User: The target is a plasmid stabilization system protein from Archaeoglobaceae.

Target sequence: MNEVLLHKRVVKFLDKLDKRRKESILKVLKSLENFPLIRADIKKIGNRTYRMRTGDLRIIFDYIKDEDKIFVKLVDFRGKVYKKM

Starting antibody Fv, numbered sequentially along each chain: VH: DVQLQESGPSLVKPSQTLSLTCSVTGDSIKRGYWSWIRKFPGNRLEYMGYVNYSGSTYYNPSLKSRISITRDTSKNQYYLDLNSVTTEDTATYYCANLLKGYWGQGTLVTVSA VL: DIVLTQSPATLSVTPGNSVSLSCRASQSVTFRLHWYQQKSHESPRLLIKFLDELDSGIPSRFSGSGSGTDFTLSINSVETEDFGMYFCQQLYGRRFTFGGGTKLEIK

Computed backbone of the complex, before any changes:
């Protein structure tokens, strides 16, 4: 199982969401503990960088295999105006 | 500096149980997936199964009635038991963490009367 | 099970020339494919992880490429130490399966 670490900007992004939405996204981020064996929509976009898409979310993360770490660099909505939530 | 080392008998008689130990140093078997693989004469590799971070196992269906993989987290060891062996089970046995690319040195087990 | 079919079974090459080894999966494994080298009497050695990432200490003459079901290991300017067996291995299904291997031998 990987340790999942969040960049400060991801923490700030999550803290601006309502409680239900934040909890939903945290559950998705927790699933990365089982990367690469999870079957989510994941694409390799760089040497150690990956993009997960689920629902209206885009998640950019690095996988540091030697340390069993996932470093989540970005979470955003896939081009949608989020304030409609 | 992760090391995996297989240990156990090099000769087993038909119908007996083949039992091997993998000793792991430099990483914890409480994390990840810990596998057994064997290589037959002729260089064919066969995936046998794993024990994972929660103690859950998966076994290759061709071996399911005969294989057991267990672990002892206090010793950082995991084990292979293969029941009712025949001469067709003669192979080099490896323990491995395939996600990380760690392999033991391999141990040849010969099944012979 | 996800079947990995490697071709050719044997590939003869003169040192200095470049080669490509093929691995085809029976269903998509996405980026979840490793390449190993195994020389006689040695354990498999991880070369390429997750499609195209060189493992630590692997020479840059090795490279991986492909998409979903069709994968290639390329060796640019083969050296004498490169001869041996090469295996692909998938990590998409928890039933980690191996290809049948390609033997790389001197021409």
């Amino acid at each position: 199982m990987n340790e999942v670490l969040l960049h400060k900007r991801v923490v700030k992004f999550l803290d601006k969401l309502d409680k239900r939405r934040k909890e939903s996204i945290l559950k998705v981020l927790k699933s990365l503990e089982n990367f690469p064996l999870i079957r989510a929509d994941i694409k390799k976009i760089g040497n150690r960088t990956y993009r997960m898409r689920t629902g209206d979310l885009r998640i950019i993360f690095d996988y540091i295999k030697d340390e069993d770490k996932i470093f989540v660099k970005l979470v955003d909505f896939r081009g949608k105006v989020y304030k409609k939530m | 500096d992760v090391q995996l080392q297989e240990s156990g008998p090099s000769l087993v008689k038909p119908s007996q149980t083949l039992s091997l130990t993998c000793s792991v140093t430099g990483d914890s078997i409480k994390r990840g997936y810990w596998s057994w693989i064997r290589k037959f004469p002729g260089n064919r590799l066969e995936y046998m199964g794993y024990v994972n971070y929660s103690g859950s196992t998966y076994y290759n269906p061709s071996l399911k009635s005969r294989i057991s993989i267990t672990r002892d987290t206090s010793k950082n060891q995991y084990y292979l038991d293969l029941n009712s062996v025949t001469t067709e089970d003669t192979a080099t046995y490896y323990c491995a963490n395939l996600l990380k690319g760690y392999w033991g040195q391999g141990t040849l087990v010969t099944v012979s009367a | 099970d996800i079947v990995l079919t490697q071709s050719p079974a044997t590939l003869s090459v003169t040192p200095g020339n470049s080669v490509s080894l093929s691995c085809r999966a029976s269903q998509s494994v996405t980026f979840r494919l490793h390449w190993y080298q195994q020389k006689s009497h040695e354990s498999p050695r991880l070369l390429i992880k997750f499609l195209d990432e060189l493992d630590s200490g692997i020479p840059s003459r090795f490279s991986g490429s492909g998409s979903g079901t069709d994968f290639t290991l390329s060796i640019n300017s083969v050296e004498t130490e490169d001869f041996g067996m090469y295996f692909c291995q998938q990590l998409y299904g928890r039933r980690f399966t191996f290809g049948g291997g390609t033997k790389l031998e001197i021409k």

Advisor: All structures and binding effects here come from computational prediction, not laboratory measurement.

User: The first mutant combines heavy-chain Leu99→Tyr (CDR-H3) with light-chain Asp52→Leu/Phe96→Tyr (CDR-L2 and CDR-L3). Leu99 rests against target Pro36 and Leu37, Asp52 forms a salt bridge with target Lys44, and Phe96 touches target Leu37. Is this predicted to hurt or help binding?

Advisor: It is predicted to hurt, so the starting design remains the current lead. No reliable binding pose emerges, and the three mutations cannot be judged separately.

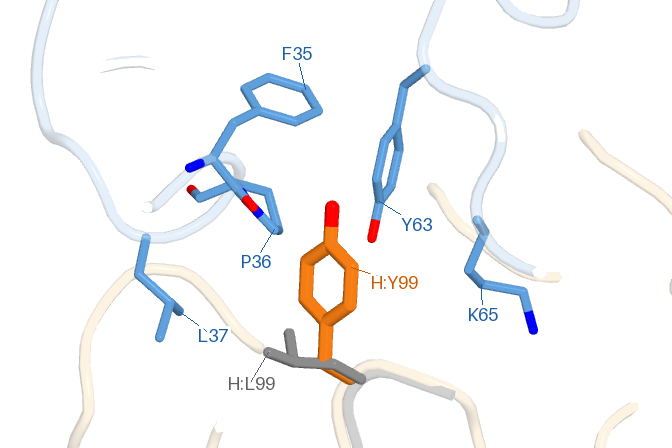
Heavy-chain Leu99→Tyr overlaid on the starting pose, with the old side chain gray, the new one orange and target Phe35, Pro36, Leu37, Tyr63 and Lys65 blue. Here and below, any dashes link polar atoms that lie close in one sampled model; the text follows the consensus of the predictions, so the two can differ.

User: What happens to predicted affinity with light-chain Asp52→Asn alone, at the salt bridge to target Lys44?

Advisor: Predicted affinity falls, and the pose is again uncertain. Asparagine is close to aspartate in shape but neutral, which suggests that the charge matters.

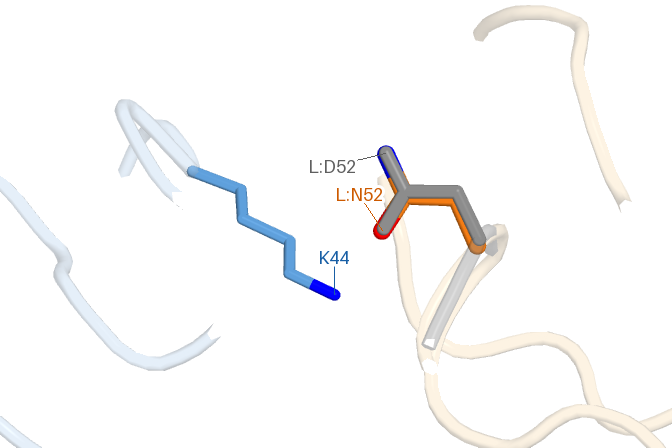
Light-chain Asp52→Asn overlaid on the starting pose, beside target Lys44.

User: Heavy-chain Tyr58, in CDR-H2, has no consistent contact with the target. Does modelled binding get worse or better with Tyr58→Asn?

Advisor: Better, by the prediction, and this mutant becomes the current lead. The asparagine makes no stable contact either, so the contacts don't explain the gain.

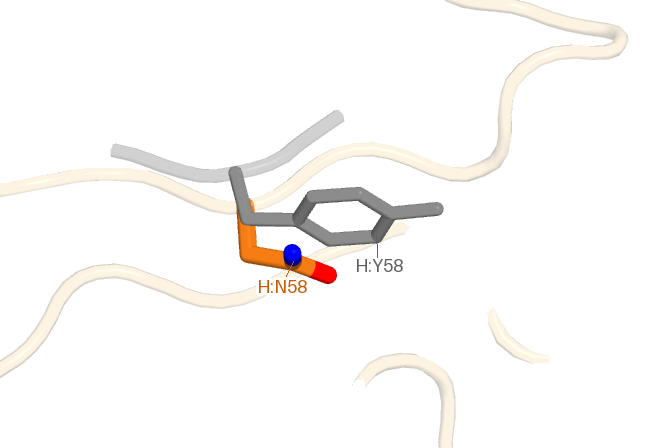
Heavy-chain Tyr58→Asn, with no target residue near enough to draw.

User: In the same loop, heavy-chain Tyr53 lies against target Met1 and hydrogen-bonds to target Asn34. How does Tyr53→Phe affect the computed favourability of binding?

Advisor: It is essentially unaffected in the prediction, and the tyrosine stays. Phenylalanine keeps the Met1 contact but loses the hydrogen bond, which apparently contributes little.

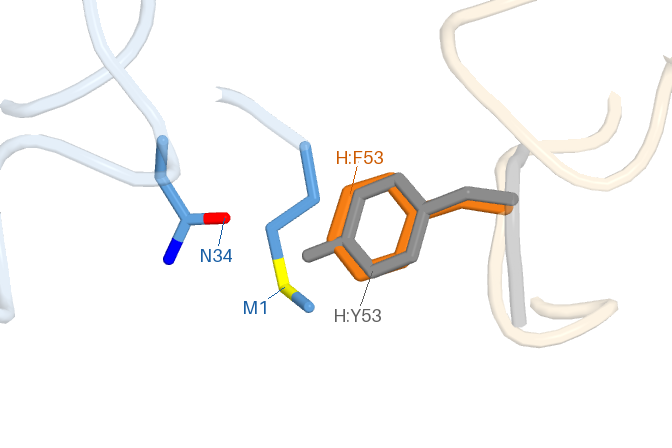
Heavy-chain Tyr53→Phe with target Met1 and Asn34.

User: Light-chain Leu91, in CDR-L3, only grazes target Leu37. Should Leu91→Phe hurt or help?

Advisor: It is predicted to help, and Phe91 joins the current lead. The ring settles against target Pro36, probably filling nonpolar space that leucine leaves open. Light-chain Glu53 also gains a salt bridge to target Lys65, which is no longer close to the like-charged light-chain Lys49, while heavy-chain Lys100 loses a backbone hydrogen bond to that target lysine.

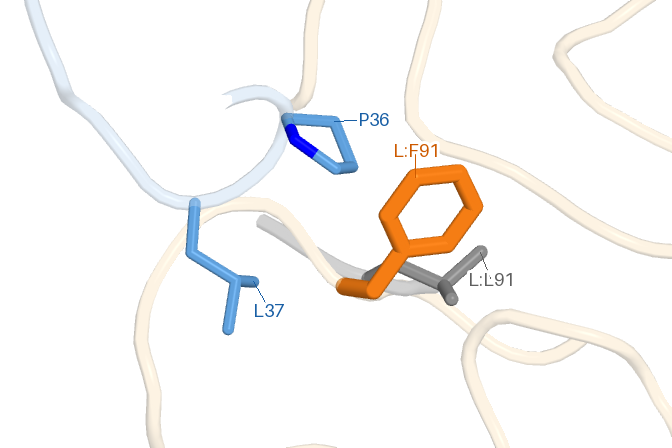
Light-chain Leu91→Phe with target Pro36 and Leu37.

User: Heavy-chain Gly32, in CDR-H1, brushes target Met1. What does Gly32→Asn do to predicted affinity?

Advisor: Predicted affinity holds about steady, so the current lead is unchanged. The asparagine hydrogen-bonds to target Asp68, but heavy-chain Asp27 now sits near that same negative charge, and the two effects may cancel.

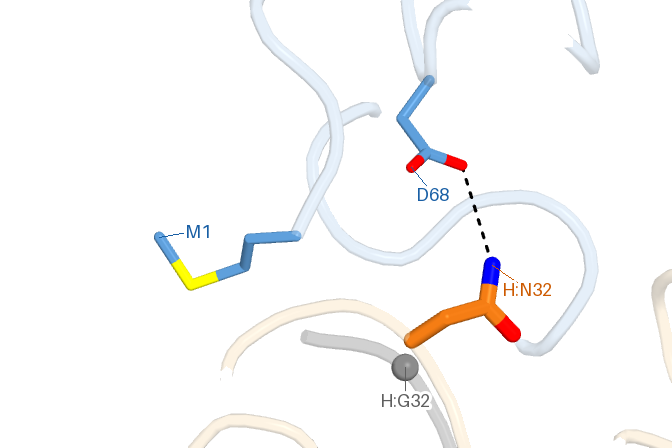
Heavy-chain Gly32→Asn with target Met1 and Asp68.

User: Light-chain Phe50, in CDR-L2, contacts target Pro36, Tyr63 and Lys65 and makes a backbone hydrogen bond with target Lys44. Is binding expected to be worse or better with Phe50→Asp?

Advisor: Far worse, according to the prediction, with no dependable pose. The nearby target lysines might seem to invite an acid, but the site probably needs the ring's broad nonpolar surface.

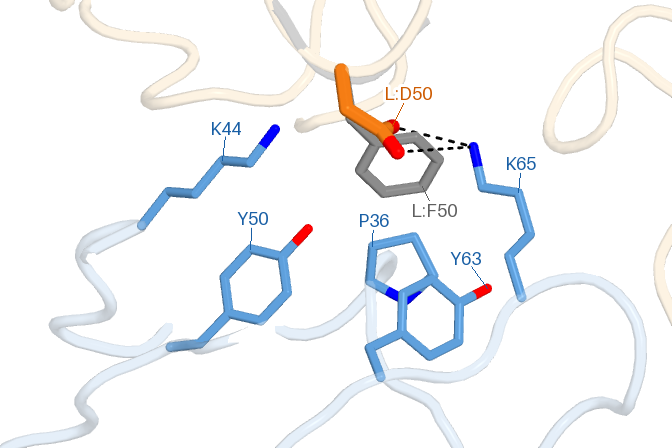
Light-chain Phe50→Asp with target Pro36, Lys44, Tyr50, Tyr63 and Lys65.

User: How does computed favourability respond to heavy-chain Leu99→Phe, where the leucine meets target Pro36 and Leu37?

Advisor: It goes down in the prediction, so the leucine stays. Phenylalanine touches the same residues, but its neighbours shift. Heavy-chain Tyr50 reaches target Leu37, light-chain Phe50 loses contact with target Lys65, and light-chain Lys49 approaches that like charge again. The larger side chain may crowd a spot that leucine already fills.

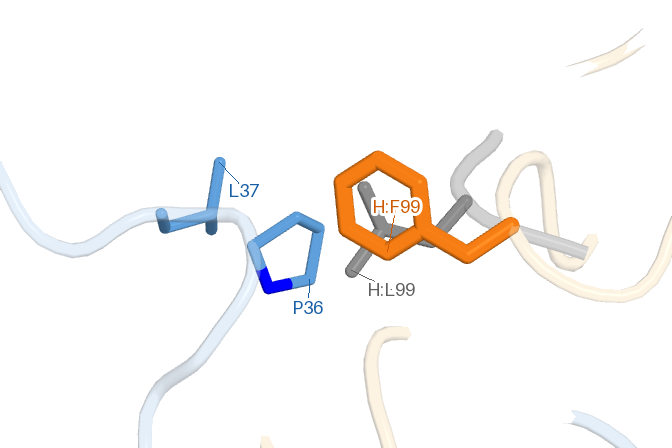
Heavy-chain Leu99→Phe with target Pro36 and Leu37.

User: Light-chain Tyr92, in CDR-L3, lies along target Arg39. Does Tyr92→Gln hurt or help in the model?

Advisor: It hurts predicted binding and is dropped. Glutamine hardly reaches Arg39, and the salt bridge from light-chain Glu53 to target Lys65 goes, although heavy-chain Lys100 gains contact there. A flat aromatic ring probably suits the arginine better than a flexible amide does.

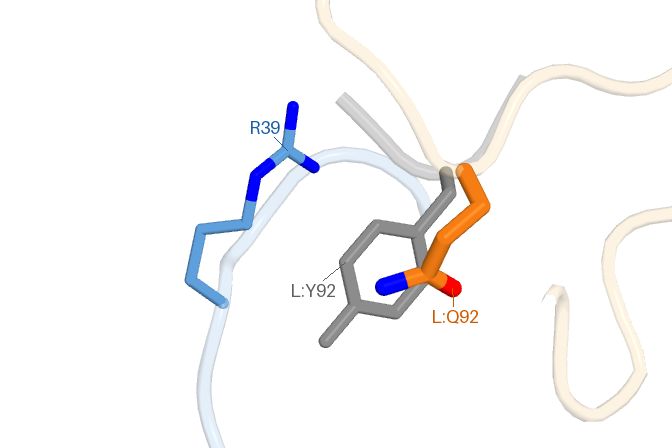
Light-chain Tyr92→Gln with target Arg39.

User: What happens to modelled affinity with light-chain Phe96→His, at the contact with target Leu37?

Advisor: Modelled affinity falls sharply, so the phenylalanine stays. Histidine keeps only a glancing contact with Leu37, and light-chain Glu53 again loses its bridge to target Lys65. A polar ring is likely a poor partner for leucine's hydrocarbon side chain.

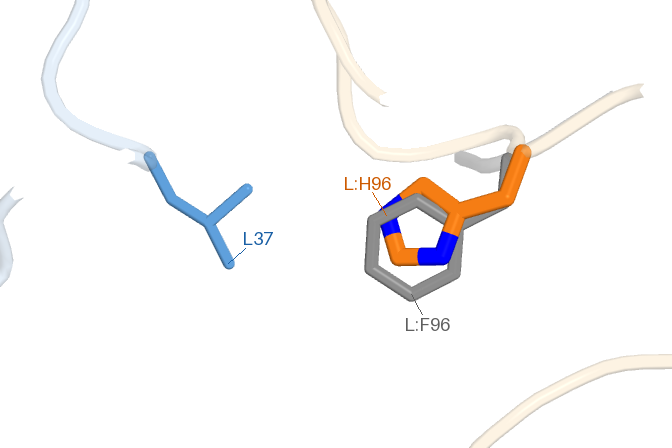
Light-chain Phe96→His with target Leu37.

User: Light-chain Asp52 still pairs with target Lys44. Is predicted binding worse or better with Asp52→Thr?

Advisor: Much worse in the prediction, and no trustworthy pose appears. Threonine can hydrogen-bond but, like asparagine, offers the lysine no opposite charge, which is the likely problem.

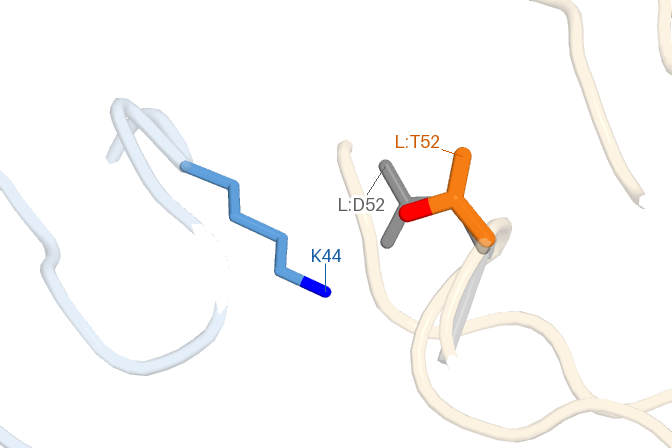
Light-chain Asp52→Thr overlaid on the current lead's pose, beside target Lys44.

User: In light-chain CDR-L3, Phe91 rests on target Pro36, Tyr92 lies along target Arg39, and Gly93 skims target Leu37 and Arg39. How does Phe91→Leu/Tyr92→Val/Gly93→Asn affect computed favourability?

Advisor: Computed favourability goes down, and the current lead stands. Leu91 only grazes Leu37, while Val92 and Asn93 scarcely touch Arg39. Light-chain Glu53 switches its salt bridge from target Lys65 to target Arg48. Losing both rings fits the earlier single mutants at 91 and 92, but each mutation's share is unknown.

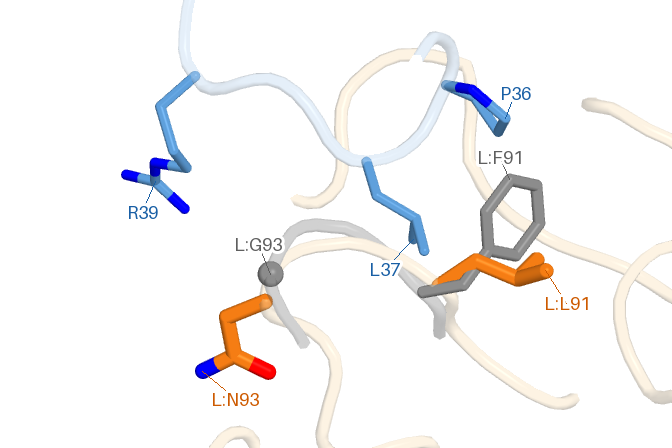
Light-chain Phe91→Leu/Gly93→Asn with target Pro36, Leu37 and Arg39.

User: Take heavy-chain Gly32→Asn together with light-chain Phe31→Trp/Gly93→Glu. Gly32 brushes target Met1, and Gly93 skims target Leu37 and Arg39. Phe31, in CDR-L1, sits among target Phe35, Ile42, Lys44 and Tyr50. Is the combination expected to hurt or help?

Advisor: It is predicted to help, and all three mutations enter the current lead. Trp31 keeps the old contacts, extends to target Pro36 and Lys43, and hydrogen-bonds to the backbone of target Ile42. Asn32 again bonds to target Asp68, and Glu93 only just touches Arg39. Elsewhere, light-chain Phe50 lets go of Pro36, and at target Lys65 heavy-chain Lys100 gains contact as light-chain Glu53 loses its bridge.

Since Asn32 alone made little difference, tryptophan's larger surface and ring NH are a plausible explanation, but no mutant isolates Trp31 or Glu93.

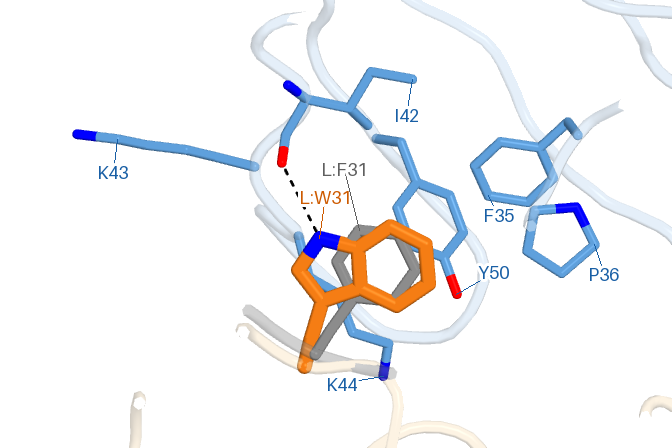
Light-chain Phe31→Trp with target Phe35, Pro36, Ile42, Lys43, Lys44 and Tyr50.

User: What does light-chain Tyr92→Arg, at the contact with target Arg39, do to predicted affinity?

Advisor: Predicted affinity falls, and the tyrosine is kept. The new arginine leaves Arg39 and merely grazes target Leu37, while heavy-chain Tyr53 loses its hydrogen bond to target Asn34. Charge repulsion may contribute, but neutral glutamine also lost ground, so the missing ring is the likelier common cause.

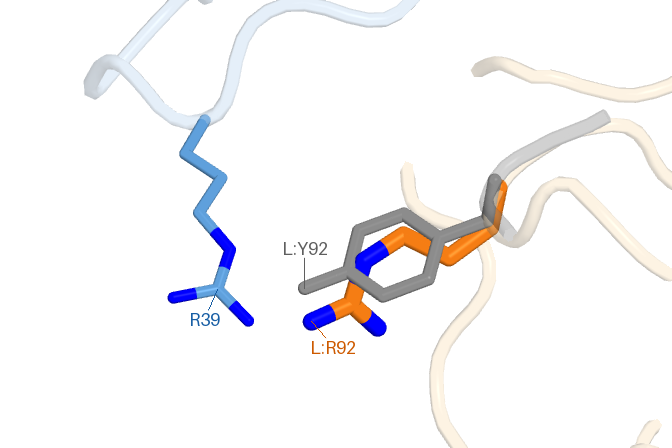
Light-chain Tyr92→Arg with target Arg39.

User: Light-chain Phe96 still rests against target Leu37. Does modelled binding get worse or better with Phe96→Tyr alone?

Advisor: Far worse, by the prediction, so it is not adopted. Tyrosine makes little contact with Leu37, and light-chain Glu53 loses its contact with target Lys44 and its hydrogen bond to the backbone of target Arg48. Together with the histidine result, this suggests a snug nonpolar site that tolerates even an added hydroxyl poorly.

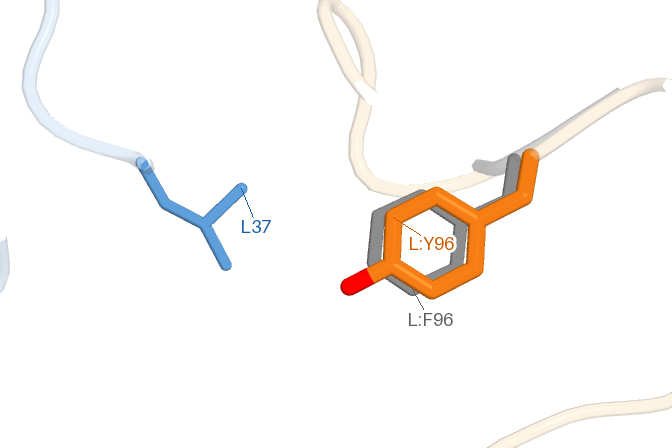
Light-chain Phe96→Tyr with target Leu37.

User: How is computed favourability affected by light-chain Asp52→Ile, at the salt bridge with target Lys44?

Advisor: Computed favourability drops steeply, with no reliable pose, and the aspartate stays. Polar and nonpolar replacements alike fare worse here, which points to the lost negative charge.

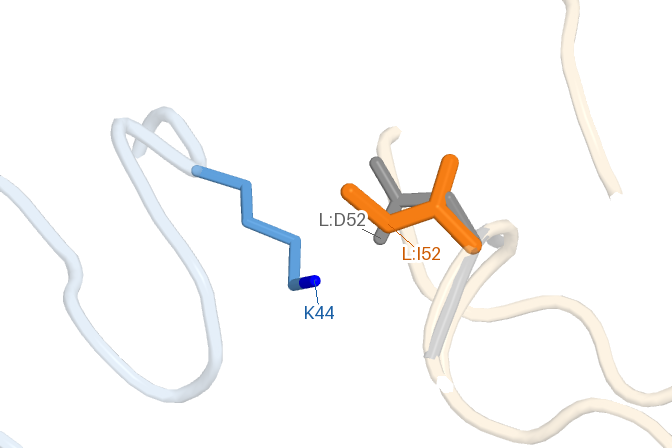
Light-chain Asp52→Ile overlaid on the current lead's pose, beside target Lys44.

User: Which design is best overall?

Advisor: The one carrying heavy-chain Gly32→Asn/Tyr58→Asn and light-chain Phe31→Trp/Leu91→Phe/Gly93→Glu. It is predicted to bind far better than the starting design, with moderate confidence in the modelled interface.

Final sequence: VH: DVQLQESGPSLVKPSQTLSLTCSVTGDSIKRNYWSWIRKFPGNRLEYMGYVNYSGSTNYNPSLKSRISITRDTSKNQYYLDLNSVTTEDTATYYCANLLKGYWGQGTLVTVSA VL: DIVLTQSPATLSVTPGNSVSLSCRASQSVTWRLHWYQQKSHESPRLLIKFLDELDSGIPSRFSGSGSGTDFTLSINSVETEDFGMYFCQQFYERRFTFGGGTKLEIK

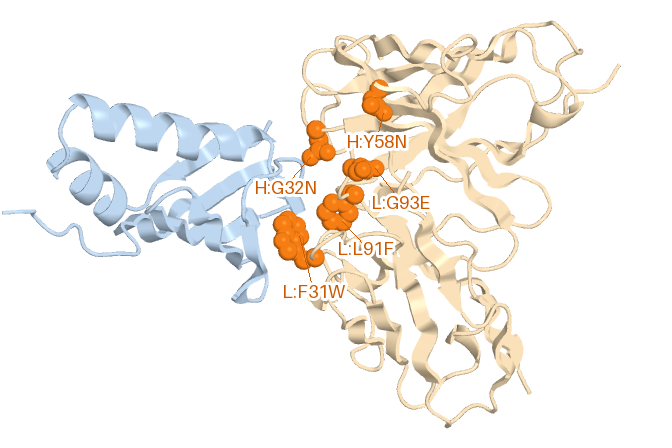
The whole final complex, with the target pale blue, the binder pale orange and side chains that differ from the start as orange spheres.

User: What does this target want from a binder?

Advisor: The predictions favor nonpolar cover for the target's Pro36–Leu37 loop: phenylalanines at light-chain 91 and 96, and leucine rather than a bulkier ring at heavy-chain 99. They also favor aromatic side chains beside it, with light-chain Phe50 against target Tyr63 and Lys65, and light-chain Tyr92 along target Arg39. Light-chain Trp31 appears to suit the patch around target Phe35 and Ile42, though it is seen only alongside other mutations.

Among the polar contacts, the clearest preference is for the negative charge of light-chain Asp52 opposite target Lys44. The hydrogen bonds from heavy-chain 53 to target Asn34 and from heavy-chain 32 to target Asp68 seem to matter little on their own, and heavy-chain Asn58 is favored for reasons the contacts leave open.

The changes to avoid, by these predictions, are removing the charge at light-chain 52, stripping the rings from light-chain 50 or 92, and placing a polar group at light-chain 96 beside target Leu37.